# Edits to a minibinder against ribosomal protein bL9

The surface covered by the binder lay mainly near the N-terminus of large ribosomal subunit protein bL9 from Streptomyces avermitilis. It comprised a helix bearing two tyrosines, a neighbouring loop containing serine and glycine, and positively charged side chains around the margin. The structures and binding effects described here were all inferred by computation, and none was observed experimentally.

Target sequence: MKIILTHEVSGLGAAGDVVDVKDGYARNYLIPRNFAIRWTKGGEKDVEQIRRARKIHEIQTIEQANEIKARLEGVKVRLAVRSGDAGRLFGSVTPADVASAIKASGGPEVDKRRIELGSPIKTLGAHETSVRLHPEVAAKVNIEVVAA

Starting sequence of the 90-residue minibinder: SKKERIKRYLFGFIKEARRRVKAGESSDDILDYTINMAGFLESKGFTYKENKSYFEKLTILMAIANRWDDDWREQTLKALDEFEDLLENY

In the starting model, binder L31, I35 and A38 from helix 2 and T59, M62 and N66 from helix 3 gathered around target Y25 and Y29. Binder S27, D28, A65 and N66 made polar contacts with target K22, while binder E42 paired with target R33.

## A to D at position 38

The candidate with A to D at position 38 was inferior by the score to the starting design, which was retained. In binder helix 2, A38 had rested against target Y29. The aspartate kept that contact and added a salt bridge to target R33, but binder Y48 lost target F35, and binder T59 exchanged its packing on Y29 for a hydrogen bond. The cost of partly burying a carboxylate beside an aromatic ring may have outweighed the new charge pair.

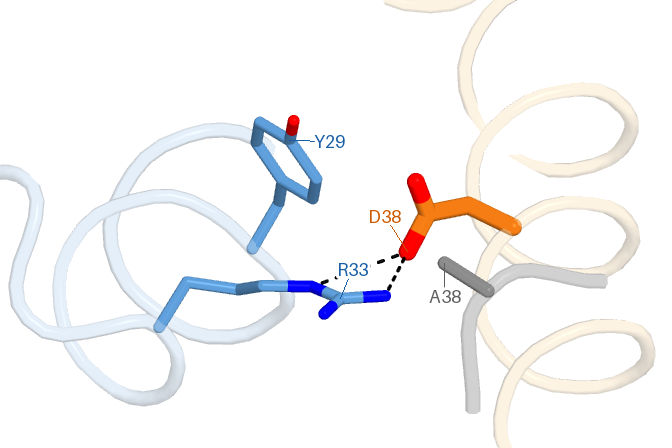
A to D at binder position 38, with the old side chain in gray, the new one in orange, and target Y29 and R33 in blue. Throughout, dashed lines are the polar contacts of just the one model drawn; some don't hold up in repeat predictions, and the text doesn't count them.

## W to D at position 68

Changing W to D at position 68 was predicted to stabilize the complex, and this candidate became the best design so far. Both side chains, in a binder loop, only grazed target K22, so direct contacts did not explain the gain. An acid may simply have suited the surroundings of a lysine better than a large, little-used aromatic ring.

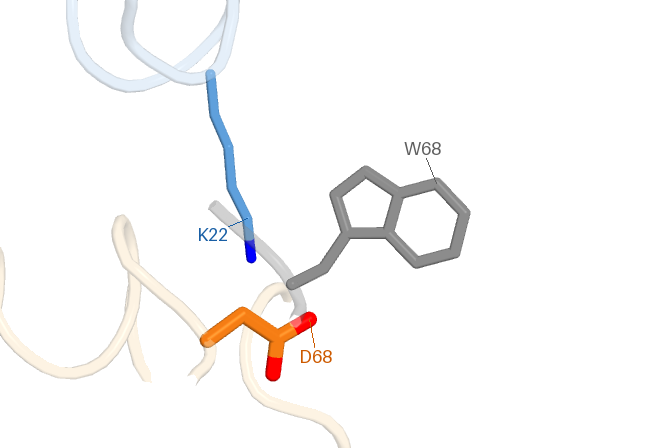
W to D at binder position 68, beside target K22.

## G to D at position 39

With G to D at position 39, the score stayed about level with the best design so far, and the edit was not kept. The glycine in helix 2 had scarcely reached target R33, whereas the aspartate formed a salt bridge with it. Exposed charge pairs often contribute little because both partners are already well hydrated, which may have applied here.

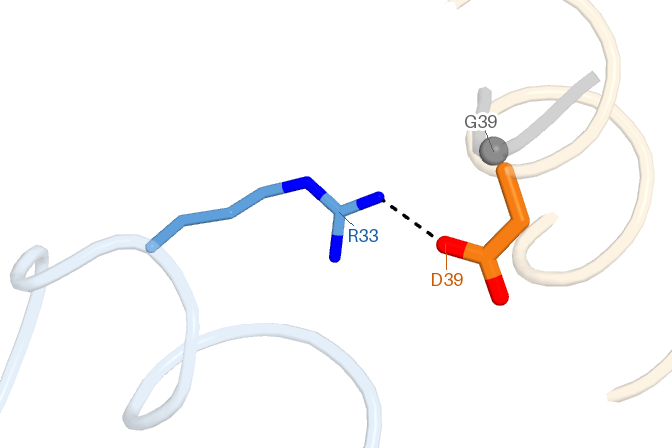
G to D at binder position 39, with target R33.

## N to Y at position 66

The edit N to Y at position 66 was predicted to destabilize the complex greatly and was discarded. In helix 3, N66 had fitted against target V21 and Y25 while hydrogen bonding to the backbone of target K22. The tyrosine candidate could not be placed reliably on the target, leaving its contacts unknown. Plausibly, the ring was too large for the site and could not reproduce the amide's hydrogen bond.

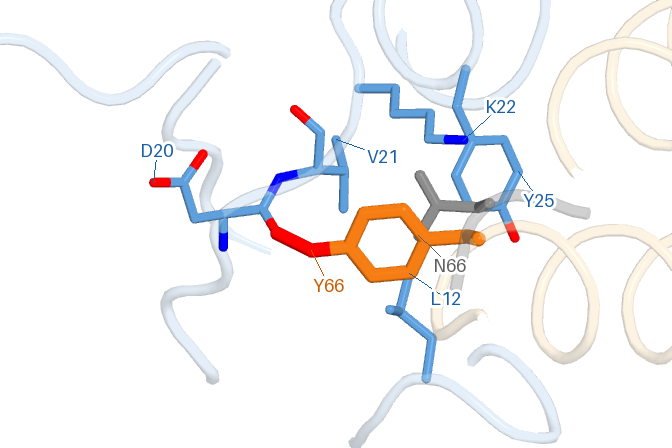
N to Y at binder position 66, with target L12, D20, V21, K22 and Y25.

## S to E at position 53 and Y to D at position 90

Together, S to E at position 53 and Y to D at position 90 gave a candidate slightly superior by the score, and both were carried forward. S53 in helix 3 had hydrogen bonded to target R113, and the terminal Y90 had lain against target P95, K112 and R113. Neither new residue held a persistent target contact in this model. A diffuse attraction between the acids and this basic patch was one possible reason for the gain, although neither edit was tested alone.

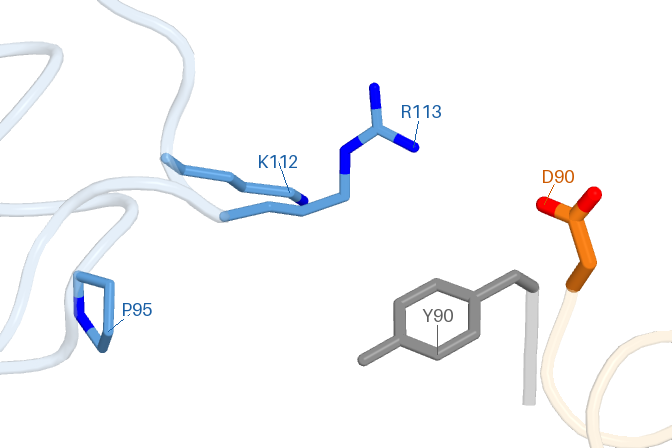
Y to D at binder position 90, with target P95, K112 and R113.

## R to S at position 67

The edit R to S at position 67 left predicted stability essentially unchanged and was not adopted. R67 in helix 3 had donated a hydrogen bond to the backbone of target G11, while the short serine made no lasting contact. That bond therefore appeared dispensable.

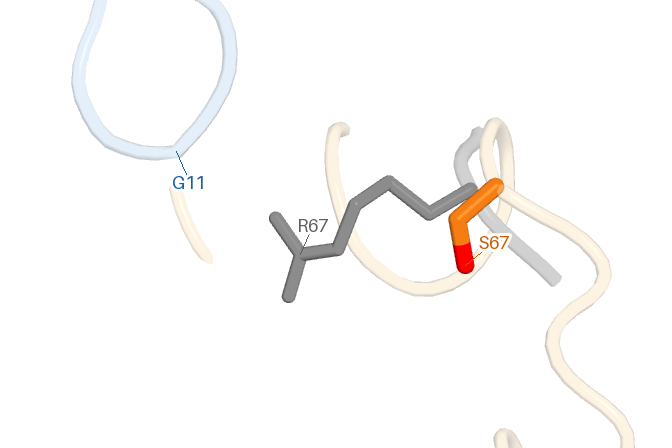
R to S at binder position 67, near target G11.

## A to H at position 63

A candidate carrying A to H at position 63 was inferior by the score, so alanine stayed. A63 in helix 3 had sat against target G11. Histidine kept this packing and hydrogen bonded to the G11 backbone, but binder R67 lost its own bond there, and binder K3 came near the similarly charged target R113. Since removing R67 had mattered little, a likelier cause was the bulk of the ring where the helix closely approached the target loop.

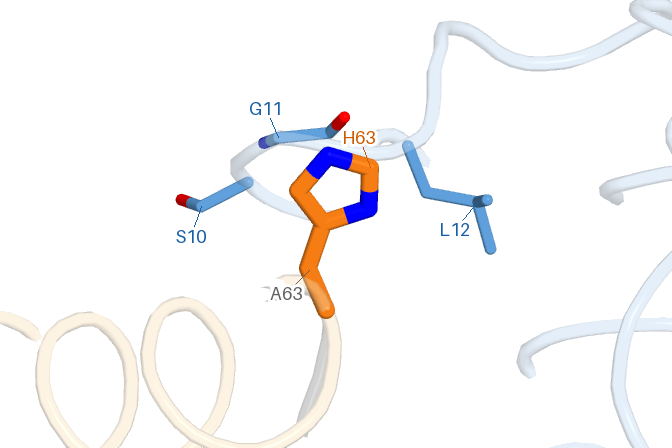
A to H at binder position 63, with target S10, G11 and L12.

## F to Y at position 46 and N to Y at position 66

Combining F to Y at position 46 with N to Y at position 66 produced a candidate far inferior by the score, and neither edit was kept. F46, in a binder loop, had made no consistent target contact, whereas N66 had engaged target V21, K22 and Y25. No dependable binding geometry emerged for the pair. The edit at position 66 had already caused a large predicted loss alone and was probably sufficient here, leaving the effect at position 46 unresolved.

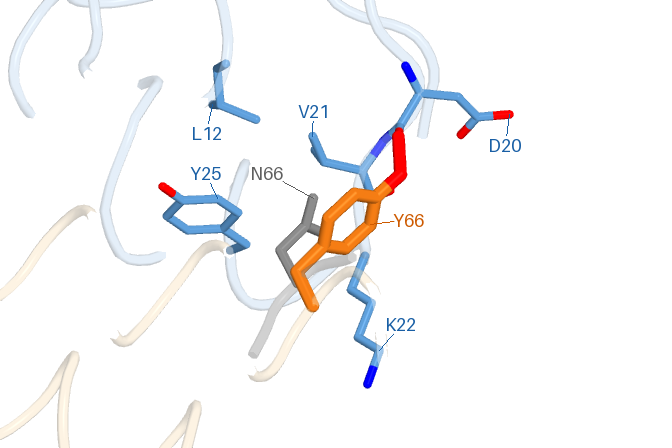
N to Y at binder position 66 in the paired candidate, with target L12, D20, V21, K22 and Y25.

## T to Q at position 59

Changing T to Q at position 59 was predicted to stabilize the complex, and the edit joined the best design so far. From helix 3, threonine had only brushed target S10, Y25 and Y29. Glutamine packed against target V9, S10 and Y29, and hydrogen bonded to both Y29 and the backbone of S10. Its greater reach and terminal amide apparently let it link the target's loop and helix. Binder E42 also gained packing against target R33, as did binder Y48 against target H7.

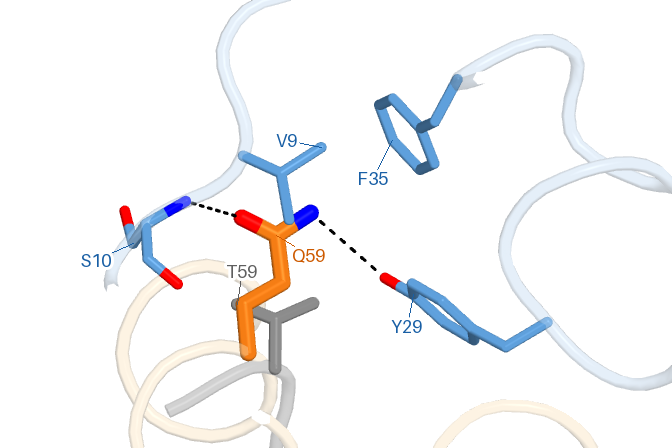
T to Q at binder position 59, with target V9, S10, Y29 and F35.

## E to N at position 56

The candidate with E to N at position 56 was comparable by the score to the best design so far and was set aside. In helix 3, asparagine turned a marginal contact with target S10 into packing and a hydrogen bond. Elsewhere, binder D68 paired with target K22, while binder E53 approached another acid, target D111. These changes may have offset one another.

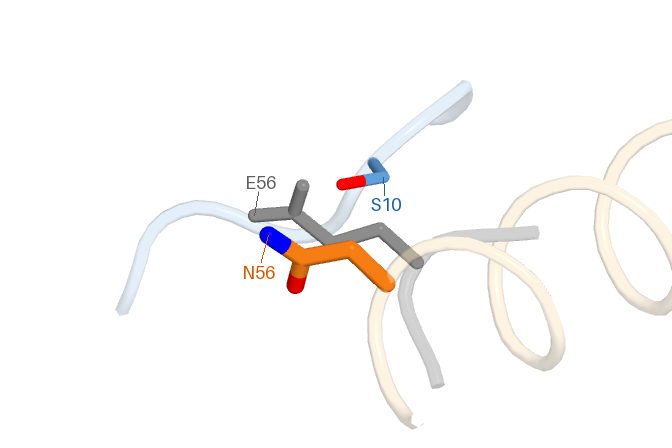
E to N at binder position 56, beside target S10.

## M to L at position 62 and A to E at position 65

Introducing M to L at position 62 with A to E at position 65 was predicted to destabilize the complex severely, and both edits were dropped. In helix 3, M62 had lain across target Y25 and Y29, and the backbone of A65 had hydrogen bonded to target K22. The new complex was too uncertain for contacts to be assigned. Branched leucine may have fitted the tyrosines less well than flexible methionine, or glutamate may have crowded the interface, but the two effects could not be separated.

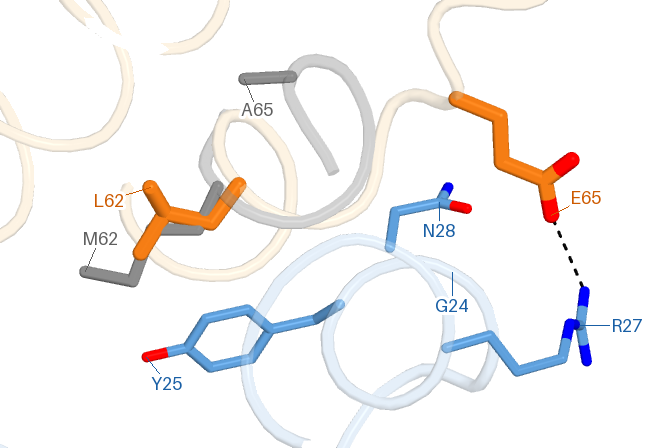
M to L at binder position 62 and A to E at position 65, with the old binder superimposed on the new pose and target G24, Y25, R27 and N28 shown.

## S to Q at position 27 and Y to S at position 48

Predicted stability hardly moved with S to Q at position 27 and Y to S at position 48, and the pair was not retained. In helix 2, glutamine lost the hydrogen bond that S27 had made to target K22. In the binder loop, serine gave up the packing of Y48 against target H7 and F35. These contacts seemed to be of modest value, although a new hydrogen bond from binder Q59 to target S10 may have compensated.

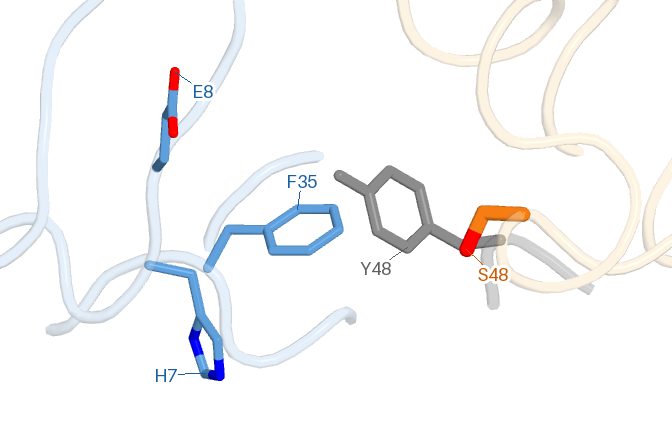
Y to S at binder position 48, with target H7, E8 and F35.

## E to Q at position 56 and I to N at position 60

Pairing E to Q at position 56 with I to N at position 60 was roughly neutral by the score, so the best design so far stood. Within helix 3, Q56 gained packing and a backbone hydrogen bond with target S10, while N60 only skimmed the serine on which I60 had rested. One contact with S10 may thus have replaced another.

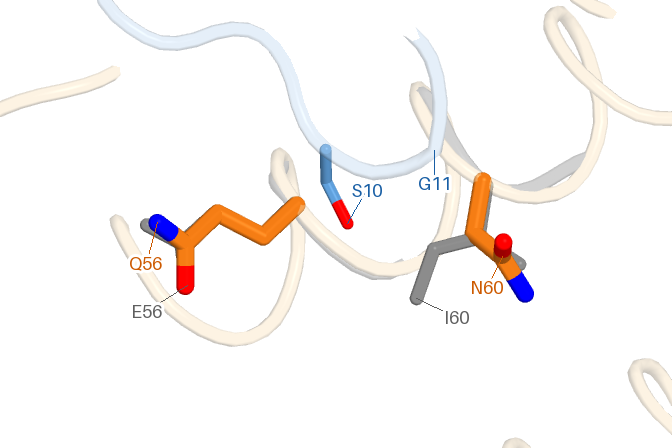
E to Q at binder position 56 and I to N at position 60, with target S10 and G11.

## I to H at position 60

The edit I to H at position 60 made no appreciable difference to predicted stability and was not taken forward. Histidine met target S10 more lightly than isoleucine had, and binder Q59 also lost its packing there, while binder D68 gained a salt bridge to target K22. Close packing from this helix 3 position did not appear essential.

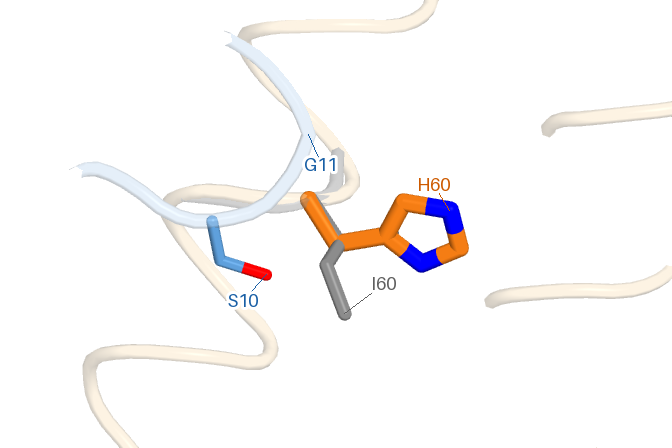
I to H at binder position 60, with target S10 and G11.

## The combined edits at positions 53, 59, 68 and 90

The best design overall carried S to E at position 53, T to Q at position 59, W to D at position 68 and Y to D at position 90. It was far superior to the start by the score, and its interface was predicted with confidence. In this model, binder D90 formed a salt bridge with target R113, although binder K3 also lay near that arginine.

Final sequence: SKKERIKRYLFGFIKEARRRVKAGESSDDILDYTINMAGFLESKGFTYKENKEYFEKLQILMAIANRDDDDWREQTLKALDEFEDLLEND

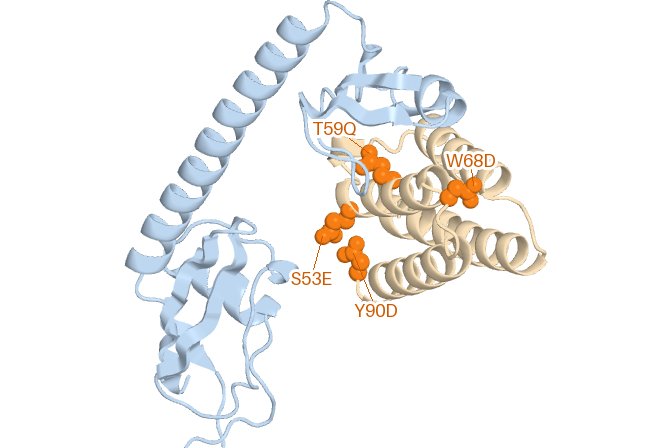
The whole final complex, with the target in pale blue, the binder in pale orange and the side chains that differ from the start as orange spheres.

Against this target, the predictions favored a nonpolar patch of binder L31, I35, A38 and M62 over target Y25 and Y29, although L31 and I35 were never varied. Beside it, they favored two binder amides: a compact N66 bonding to the backbone of target K22, and a longer Q59 spanning target S10 and Y29. Acids were preferred at binder position 68 and, slightly and as a pair, at 53 and 90, while positions 27, 39, 48, 56, 60 and 67 tolerated the replacements tried.

The predictions disfavored aspartate at binder position 38 and histidine at 63, where small alanines served better, and they strongly disfavored tyrosine at 66 and the combination of leucine at 62 with glutamate at 65. An added salt bridge or hydrogen bond was often not enough to improve predicted binding. The models favored side chains that appeared to fit the available space and preserve the packing around the target's two tyrosines.